The starting design was an antibody Fv posed across helices, strands and a loop of its target, the ribonuclease P protein component. All structures and outcomes here came from computation, not experiment.

Target sequence: MLARRNRVTSGADYRIIVRRGRRTTTGTAVVSALAGPDDAPTRFGFIISKKVGNAVTRNLVRRRLKAVSAGLLHSVPPGTSIVIRVLPGMERTAWDTLQEEMASAVTRAVRTI

Starting design: VH: QVQLQESGPGLVKPSETLSLTCTVSGFSVSRGAWHWVRQAPGKGLEWLGVIYDDGETKYNTPFTSRLTISVDTSKNQFSLKLSSVTAADTAVYYCARNKKGAFDHWGQGTLVTVSS VL: EIVLTQSPDFQSVTPKEKVTITCRASQSVRSYLHWYQQKPDQSPKLLIKHASTLASGIPSRFSGSGSGTDFTLTINSLEAEDAATYYCQQDLDLPFTFGQGTKLEIK

The two are predicted to dock like this:
Amino acid sequence: MLARRNRVTSGADYRIIVRRGRRTTTGTAVVSALAGPDDAPTRFGFIISKKVGNAVTRNLVRRRLKAVSAGLLHSVPPGTSIVIRVLPGMERTAWDTLQEEMASAVTRAVRTI
Amino acid sequence: QVQLQESGPGLVKPSETLSLTCTVSGFSVSRGAWHWVRQAPGKGLEWLGVIYDDGETKYNTPFTSRLTISVDTSKNQFSLKLSSVTAADTAVYYCARNKKGAFDHWGQGTLVTVSS
Amino acid sequence: EIVLTQSPDFQSVTPKEKVTITCRASQSVRSYLHWYQQKPDQSPKLLIKHASTLASGIPSRFSGSGSGTDFTLTINSLEAEDAATYYCQQDLDLPFTFGQGTKLEIK
């Protein structure tokens, strides 16, 4: 599970990361990555619209993304803030495909920051 | 070690296009974010724009209609073209690499004078 | 656009003394603020990244502090080679912007 210190928790931070961050896309997500100080923890945030499904479905997608993000912590530069905006279709994505697509998108997003 | 070197004409006539090239060595131009910054004589630093690894560019607002930044991966170079120049575009032009928001490598700078 | 205002514009200082330079942002830049040294006829050189992290190869007499809107660059025991113009720069938002510069001269 993704620890609390590795989560984006502020609405202001979400807006900055989405507006300023380096953006990459998949068929089911938009990933925004913003560099930060080396001594800050890397953080992940999630935006899951109601178009993805009901509350049960959205909570399942959120739990899967938290697990994937926890696995990515070691592969991104320290201090990085990442917001994953979920698009319709992710709720039907196989676990292994979700892991691979998110790893690829996050890697591409952080490559130039 | 990453090194950047600007090249191009030092004198450009008004209304013409200023064209500069930055040669990158010790690092692939296809893996970084590459910037142009200028400094008018006796003045401060002004960010002009960036080109990313996927070819996307972002330009400072006053330059959006006149500035083009491009990359040539085969020569490991990136370039600046600034059209319709005036005396106000006289400056030392720097190419730079940005890493985590900070410019950690700069070229030596090249003075471009806009004069008839 | 985020405006960075440095103070002072100019300072004449004695070797071995402590020097402070400030940078004030027109809106919060969090810790997305960096400091550069530029000697005459040279390109800028990164000193401090993210408000307080010393860049590689920079002497420990340099330090930075602050967050939000108010930042300080400190030279703890000034050396003759530190005569230069110093700039702050923010990368929180595009366009990236620089302070107007602070010129230090040696008495």
């Amino acid at each position: 599970m993704l620890a609390r210190r590795n989560r984006v928790t502020s609405g202001a931070d979400y807006r900055i990361i989405v507006r300023r961050g380096r953006r990459t896309t998949t068929g089911t997500a938009v990933v925004s990555a913003l560099a930060g100080p080396d001594d800050a923890p890397t953080r992940f945030g999630f935006i899951i619209s109601k178009k993805v499904g009901n509350a049960v479905t959205r909570n399942l997608v959120r739990r899967r993304l938290k697990a994937v993000s926890a696995g990515l912590l070691h592969s991104v530069p320290p201090g990085t803030s990442i917001v994953i905006r979920v698009l319709p279709g992710m709720e039907r994505t196989a676990w292994d495909t979700l892991q691979e697509e998110m790893a690829s998108a996050v890697t591409r997003a952080v490559r130039t920051i | 070690q990453v090194q950047l070197q600007e090249s191009g004409p030092g004198l450009v006539k008004p209304s013409e296009t200023l064209s500069l090239t930055c040669t990158v060595s010790g690092f692939s131009v296809s893996r970084g974010a590459w910037h142009w910054v200028r400094q008018a004589p006796g003045k401060g630093l002004e960010w002009l724009g960036v080109i990313y690894d996927d070819g996307e560019t972002k330009y400072n607002t006053p330059f959006t209609s006149r500035l083009t930044i491009s990359v040539d991966t085969s020569k490991n170079q990136f370039s600046l073209k600034l059209s319709s120049v005036t005396a106000a575009d006289t400056a030392v032009y720097y190419c730079a690499r940005n890493k985590k928001g900070a410019f950690d490598h700069w070229g030596q700078g090249t003075l471009v004078t806009v004069s008839s | 656009e985020i405006v960075l205002t440095q103070s002072p514009d100019f300072q004449s200082v004695t070797p071995k003394e402590k020097v402070t330079i400030t940078c004030r942002a027109s809106q919060s830049v969090r810790s997305y603020l960096h400091w550069y040294q530029q000697k005459p006829d040279q390109s800028p050189k990164l000193l401090i990244k993210h408000a307080s992290t010393l860049a590689s190869g920079i002497p420990s007499r340099f330090s930075g502090s602050g967050s939000g809107t108010d930042f300080t660059l400190t030279i703890n025991s000034l050396e003759a080679e530190d005569a230069a113009t110093y700039y702050c720069q923010q990368d929180l938002d595009l366009p990236f912007t620089f302070g107007q510069g602070t010129k230090l001269e040696i008495k």

With each chain numbered sequentially, heavy-chain Asp53, Asp54 and Glu56 in CDR-H2 formed salt bridges with target Arg22, while CDR-H3 reached the target loop running from Ala35 to Asp38. The light chain met that loop too, along with the helical stretch bearing target Asp13, Ile16, Arg19 and Arg20.

Round 1 put threonine in place of heavy-chain Ser30, and predicted recognition was about equal to that of the starting design. In CDR-H1, serine had no stable contact and threonine only grazed target Arg111, so little changed. Serine stayed.

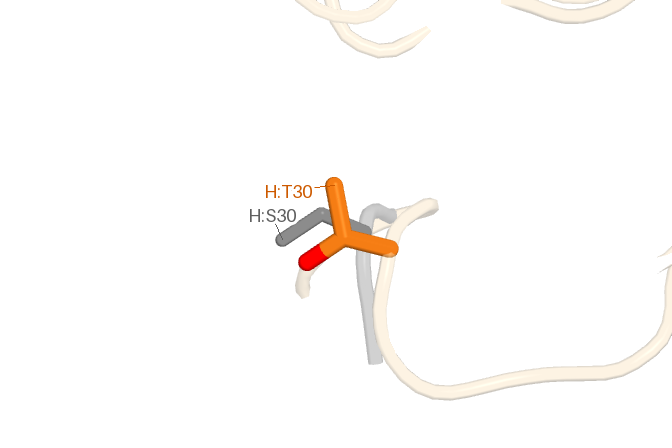
Threonine (orange) in place of heavy-chain Ser30 (gray), with no target residue (blue in other close-ups) near enough to draw. Dashes in these pictures mark polar contacts in a single prediction; the text counts only contacts that most of the models share.

Round 2's mutations were arginine in place of heavy-chain Lys99 and glycine in place of light-chain Arg30; the prediction was weaker binding. No reliable pose emerged. Lys99 in CDR-H3 had only brushed target Ile113, whereas Arg30 in CDR-L1 had paired with target Asp13 and lain against Ile16. Glycine can do neither, making it the likelier culprit.

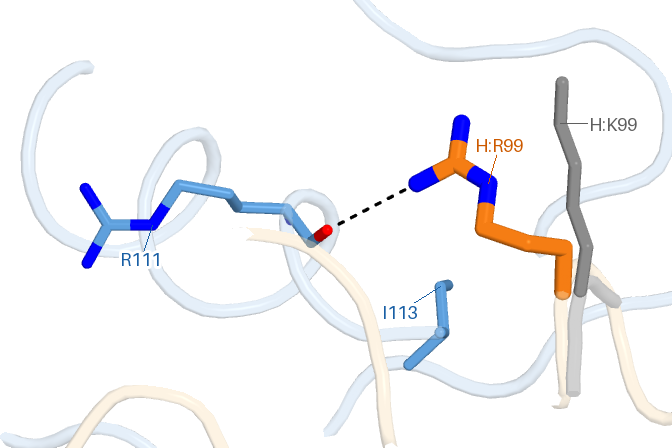
Arginine in place of heavy-chain Lys99, with target Arg111 and Ile113.

Round 3 tried leucine in place of heavy-chain Lys100: modelled binding deteriorated sharply versus the starting design. This CDR-H3 lysine had rested on target Ala35 and formed a salt bridge with Asp38. The variant could not be placed confidently, but leaving that carboxylate beside a hydrophobic side chain was plausibly costly.

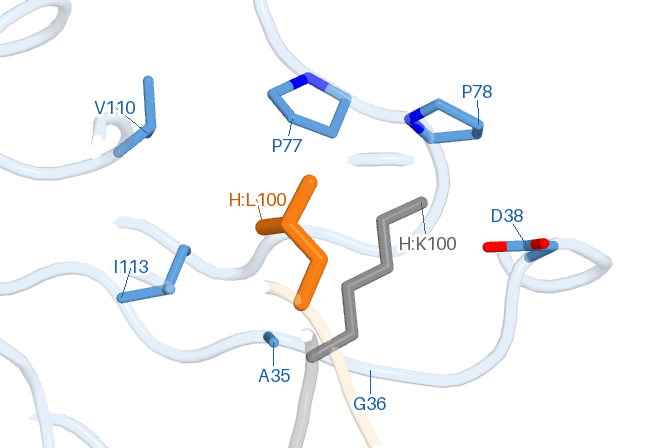
Leucine in place of heavy-chain Lys100, overlaid on the earlier pose, with target residues including Ala35, Asp38 and Ile113.

Against the same baseline, round 4's glutamine in place of heavy-chain Asn98 and phenylalanine in place of light-chain Tyr32 raised predicted affinity. Asn98 in CDR-H3 had lacked a steady contact, and the longer glutamine just reached target Thr112 and Ile113. Phenylalanine in CDR-L1 kept tyrosine's packing against target Leu34 but, lacking the hydroxyl, lost its hydrogen bond to the Ala35 backbone. Light-chain Asp91 also lost a salt bridge with target Arg20. These contacts did not readily explain the gain, but both mutations entered the best design so far.

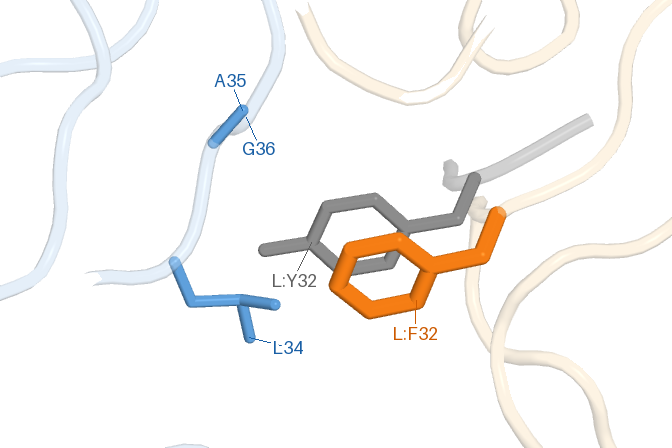
Phenylalanine in place of light-chain Tyr32, with target Leu34, Ala35 and Gly36.

In round 5's variant, with tyrosine in place of heavy-chain Asp54 and leucine in place of heavy-chain Gly101, predicted recognition was far poorer than in the best design so far. Tyrosine removed a charge partner of target Arg22, and leucine added bulk where the CDR-H3 glycine had skimmed target Ala35 and Ile113. Either could have hurt, and there was no dependable pose to consult.

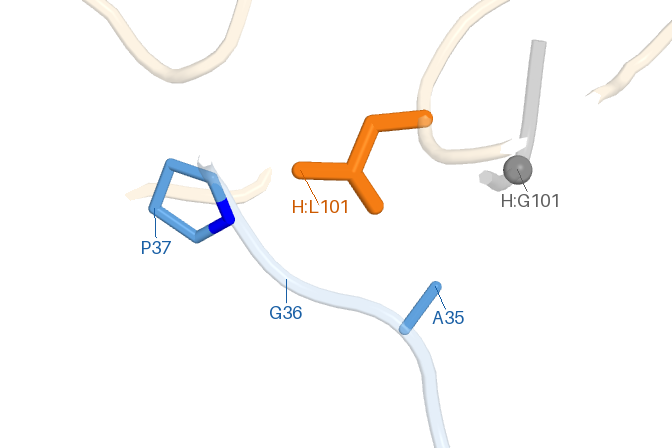
Leucine in place of heavy-chain Gly101, with target Ala35, Gly36 and Pro37.

Round 6 combined asparagine in place of heavy-chain Tyr52, glycine in place of light-chain Arg30 and valine in place of light-chain Leu94; the computed verdict was greatly weakened binding. Each shortened a contacting side chain: Tyr52 had leaned on target Arg22, Arg30 had engaged target Asp13 and Ile16, and Leu94 in CDR-L3 had touched target Arg20. The pose was uncertain, so lost packing and charge pairing remained an inference.

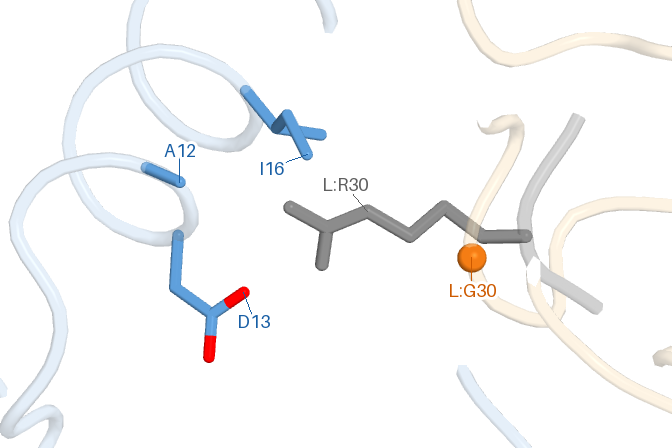
Glycine in place of light-chain Arg30, with target Ala12, Asp13 and Ile16.

Round 7 tried aspartate in place of heavy-chain Glu56 and arginine in place of heavy-chain Lys99: modelled binding held roughly steady. Both conserved charge. Aspartate retained the salt bridge with target Arg22, and arginine the faint contact with target Ile113. Light-chain Leu92 gained packing against target Ile16, but neither mutation was kept.

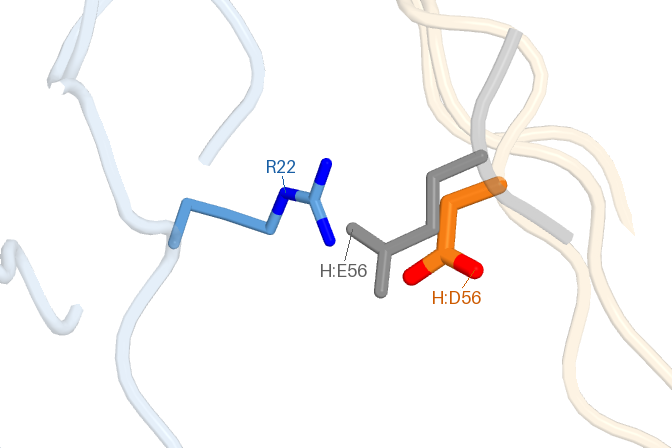
Aspartate in place of heavy-chain Glu56, with target Arg22.

With the best design so far as the baseline, round 8's tyrosine in place of heavy-chain Lys99 and threonine in place of light-chain His50 greatly lowered expected affinity. No convincing pose resulted. The CDR-L2 histidine ring had lain against target Gly36 and Pro37, which threonine might cover poorly, though a bulky tyrosine near target Ile113 could also have interfered.

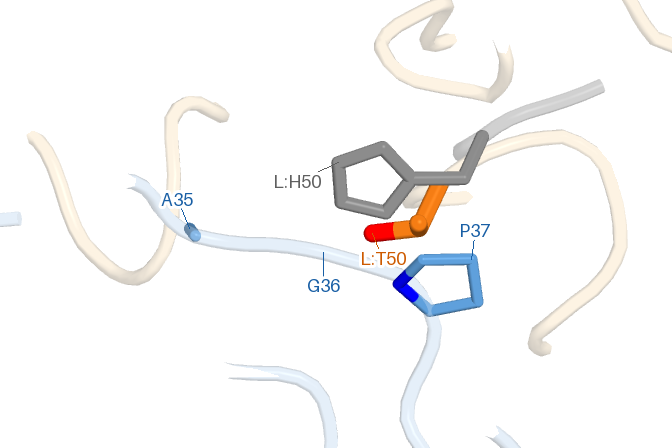
Threonine in place of light-chain His50, with target Ala35, Gly36 and Pro37.

Round 9 repeated threonine in place of heavy-chain Ser30, now on the round 4 design, and predicted recognition was about equal. Neither residue held a lasting target contact, and serine again stayed.

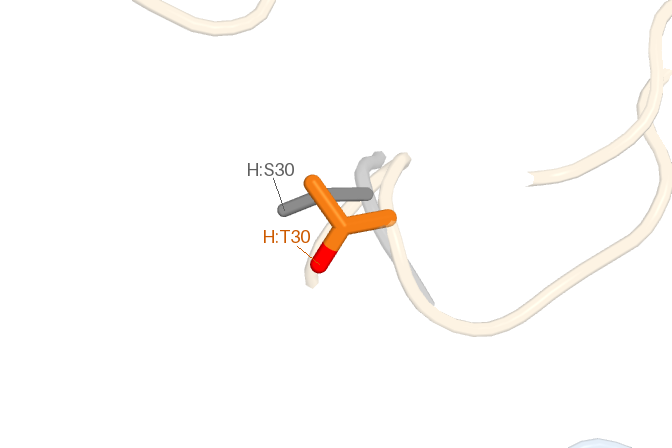
Threonine in place of heavy-chain Ser30, with the old binder overlaid on the new pose and no target residue within drawing range.

Round 10's mutation was asparagine in place of light-chain Asp91; binding was predicted to improve, making this the best design so far. Neither side chain steadily contacted the target from this CDR-L3 position. Elsewhere, heavy-chain Gln98 gained hydrogen bonds to the backbone of target Thr112 and Ile113 and packed against Ile113. Removing a charge that had lost its target partner may have helped the neighbouring loops settle.

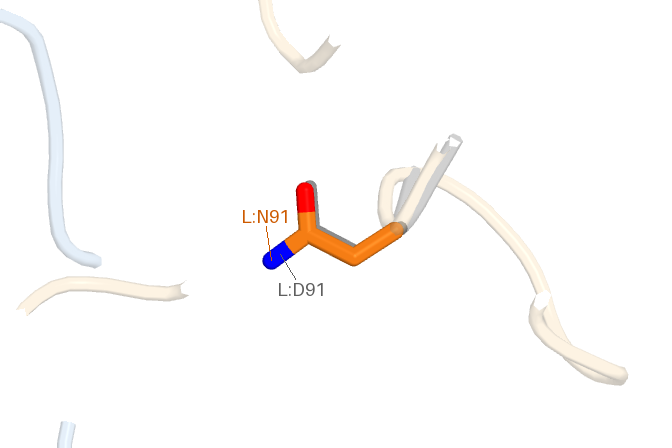
Asparagine in place of light-chain Asp91, with no target residue close enough to show.

Round 11 tried lysine in place of heavy-chain Arg31 and phenylalanine in place of heavy-chain Tyr52: computed binding held about steady, and neither was kept. Arg31 in CDR-H1 had pressed against target Arg111 despite their like charges, and lysine retained the packing. Phenylalanine lay on target Arg22 as tyrosine had, suggesting the hydroxyl was dispensable.

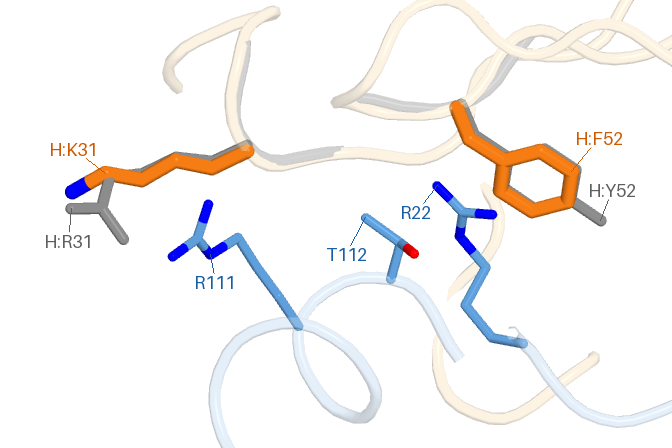
Lysine in place of heavy-chain Arg31 and phenylalanine in place of heavy-chain Tyr52, with target Arg22, Arg111 and Thr112.

Relative to the best design so far, round 12's lysine in place of light-chain Phe32 and asparagine in place of light-chain His50 lowered predicted affinity steeply. The two rings had covered target Leu34, Gly36 and Pro37. The pose was unresolved, but flexible or small polar side chains probably suited that largely nonpolar patch poorly.

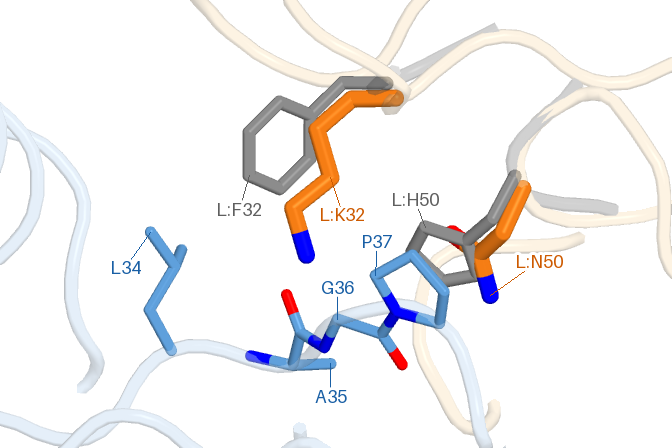
Lysine in place of light-chain Phe32 and asparagine in place of light-chain His50, overlaid on the earlier pose, with target Leu34 through Pro37.

In round 13's variant, with arginine in place of heavy-chain Lys99 and glutamine in place of light-chain Arg30, modelled recognition was poorer. Arginine traded a glancing contact with target Ile113 for a hydrogen bond to the Arg111 backbone. Glutamine still packed against target Ile16 but lost the salt bridge with Asp13. Since Arg99 had been tolerated in round 7, the missing charge was the likelier cause.

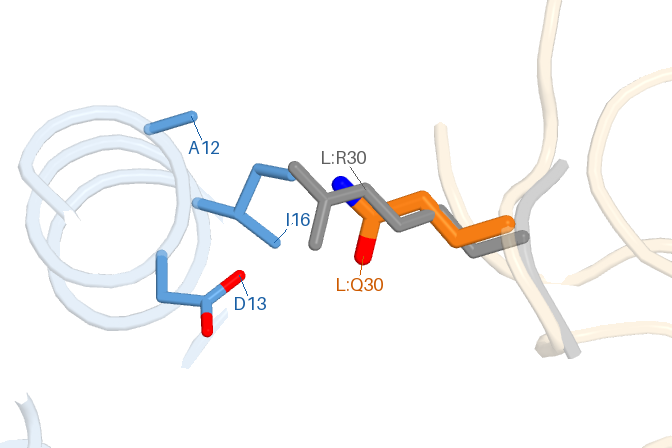
Glutamine in place of light-chain Arg30, with target Ala12, Asp13 and Ile16.

Round 14's mutation was alanine in place of heavy-chain Arg31; the binding prediction was essentially unchanged, and arginine stayed. Alanine only grazed target Arg111 and Thr112, so relief from repulsion may have been offset by lost packing.

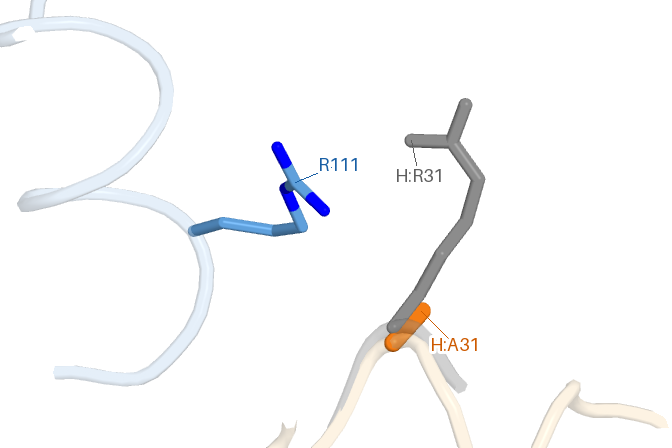
Alanine in place of heavy-chain Arg31, with target Arg111.

Round 15 tried asparagine in place of heavy-chain Arg31 and threonine in place of heavy-chain Ala33: expected binding held about level. Asparagine packed against target Arg111 without the like charge, and threonine hydrogen-bonded to the backbone of target Thr112, which alanine had merely brushed. However, heavy-chain Gln98 lost its own bond there and its packing on target Ile113, perhaps cancelling any benefit. Neither was retained.

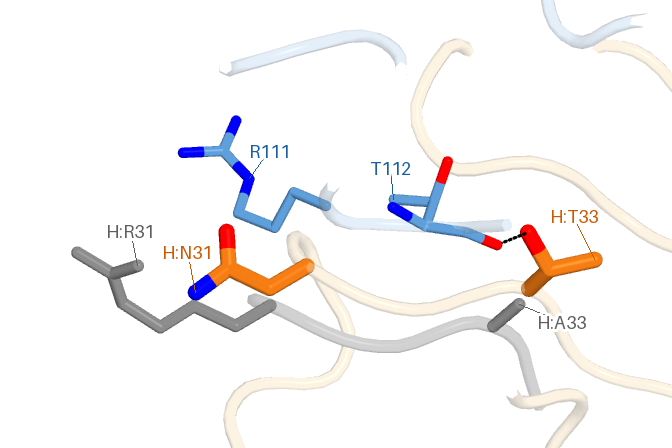
Asparagine in place of heavy-chain Arg31 and threonine in place of heavy-chain Ala33, with target Arg111 and Thr112.

Compared with the best design so far, round 16's glutamine in place of heavy-chain Tyr52 and tyrosine in place of light-chain Lys49 lowered computed affinity. The new framework tyrosine hydrogen-bonded to target Asp38, which lysine had scarcely reached. But glutamine only skimmed target Arg22 and Thr112, and heavy-chain Gln98 stopped packing against target Ile113. The lost packing apparently outweighed the new bond.

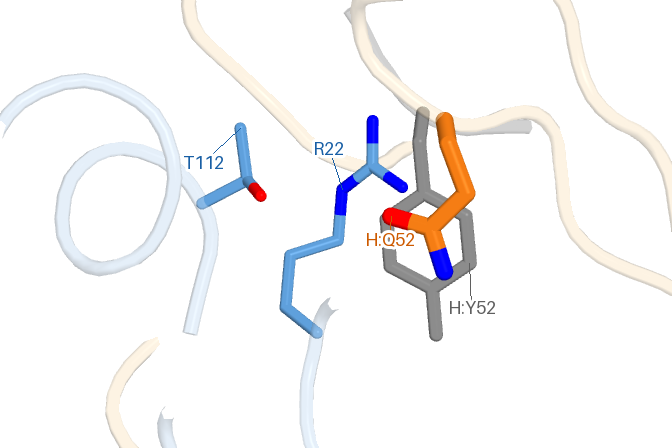
Glutamine in place of heavy-chain Tyr52, with target Arg22 and Thr112.

Round 17's variant had three heavy-chain mutations, threonine in place of Ser30, alanine in place of Arg31 and glycine in place of Ala33, and predicted recognition improved over the best design so far. Previously unengaged, position 30 now hydrogen-bonded through its backbone to target Arg111. Ala31 packed against that arginine without repulsion, while Gly33 still only brushed target Thr112. Heavy-chain Gly32 gained a backbone-to-backbone hydrogen bond with target Arg111, and heavy-chain Tyr52 gained packing on target Thr112, although heavy-chain Asp53 lost its contacts with target Arg22 and Thr112. Thr30 and Ala31 had each been neutral alone, so Gly33 or the combination may have let CDR-H1 settle closer. All three were kept.

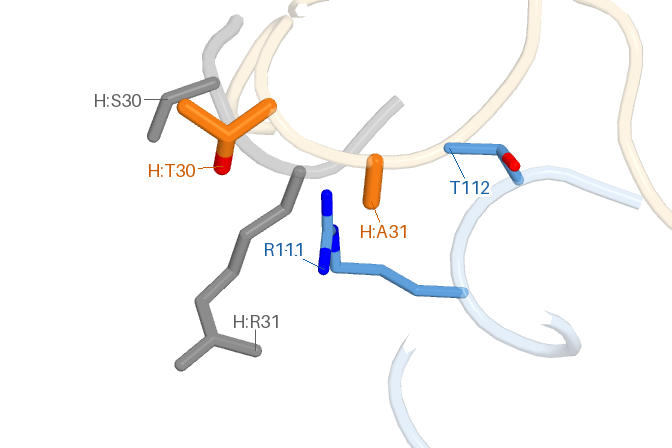
Alanine in place of heavy-chain Arg31 and threonine in place of heavy-chain Ser30, with target Arg111 and Thr112.

That design was the best overall, with a confidently modelled interface and far better predicted binding than the start. It carried heavy-chain Thr30, Ala31, Gly33 and Gln98, plus light-chain Phe32 and Asn91.

Final design: VH: QVQLQESGPGLVKPSETLSLTCTVSGFSVTAGGWHWVRQAPGKGLEWLGVIYDDGETKYNTPFTSRLTISVDTSKNQFSLKLSSVTAADTAVYYCARQKKGAFDHWGQGTLVTVSS VL: EIVLTQSPDFQSVTPKEKVTITCRASQSVRSFLHWYQQKPDQSPKLLIKHASTLASGIPSRFSGSGSGTDFTLTINSLEAEDAATYYCQQNLDLPFTFGQGTKLEIK

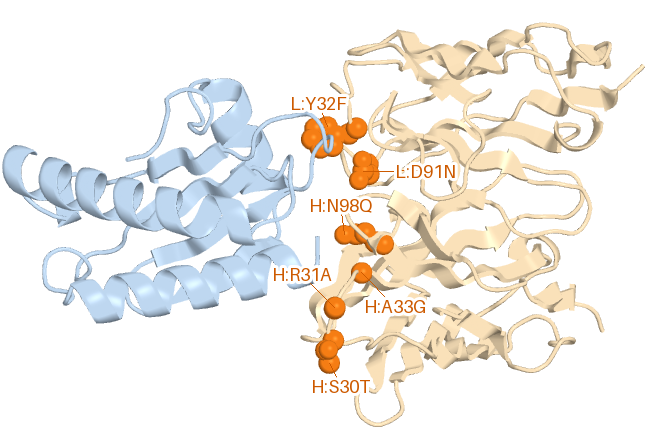
The final complex, with the target pale blue, the binder pale orange and the side chains that differ from the start as orange spheres.

On the heavy chain, the predictions favored an aromatic ring at 52 and acidic residues at 54 and 56 around target Arg22. They also favored small, uncharged residues together at 30 to 33 against target Arg111, with heavy-chain Asp53 supplying the countercharge. In CDR-H3, Gln98 reached the backbone of target Thr112 and Ile113, and heavy-chain Lys100 and Gly101 ended up bonded backbone to backbone with that isoleucine. Lysine was strongly preferred to leucine at 100, although its original salt bridge was absent from the final interface.

On the light chain, the predictions favored arginine at 30 for target Asp13 and Ile16, rings at 32 and 50 over target Leu34, Gly36 and Pro37, and neutral asparagine at 91. Light-chain Asp93 paired with target Arg19, and light-chain Leu92 and Phe96 met target Arg20, though none of the three was varied. The changes to avoid, judging mostly from combined mutations, were removing the contacting rings, removing the charge at light-chain 30 or heavy-chain 54 or 100, and adding bulk at heavy-chain 101.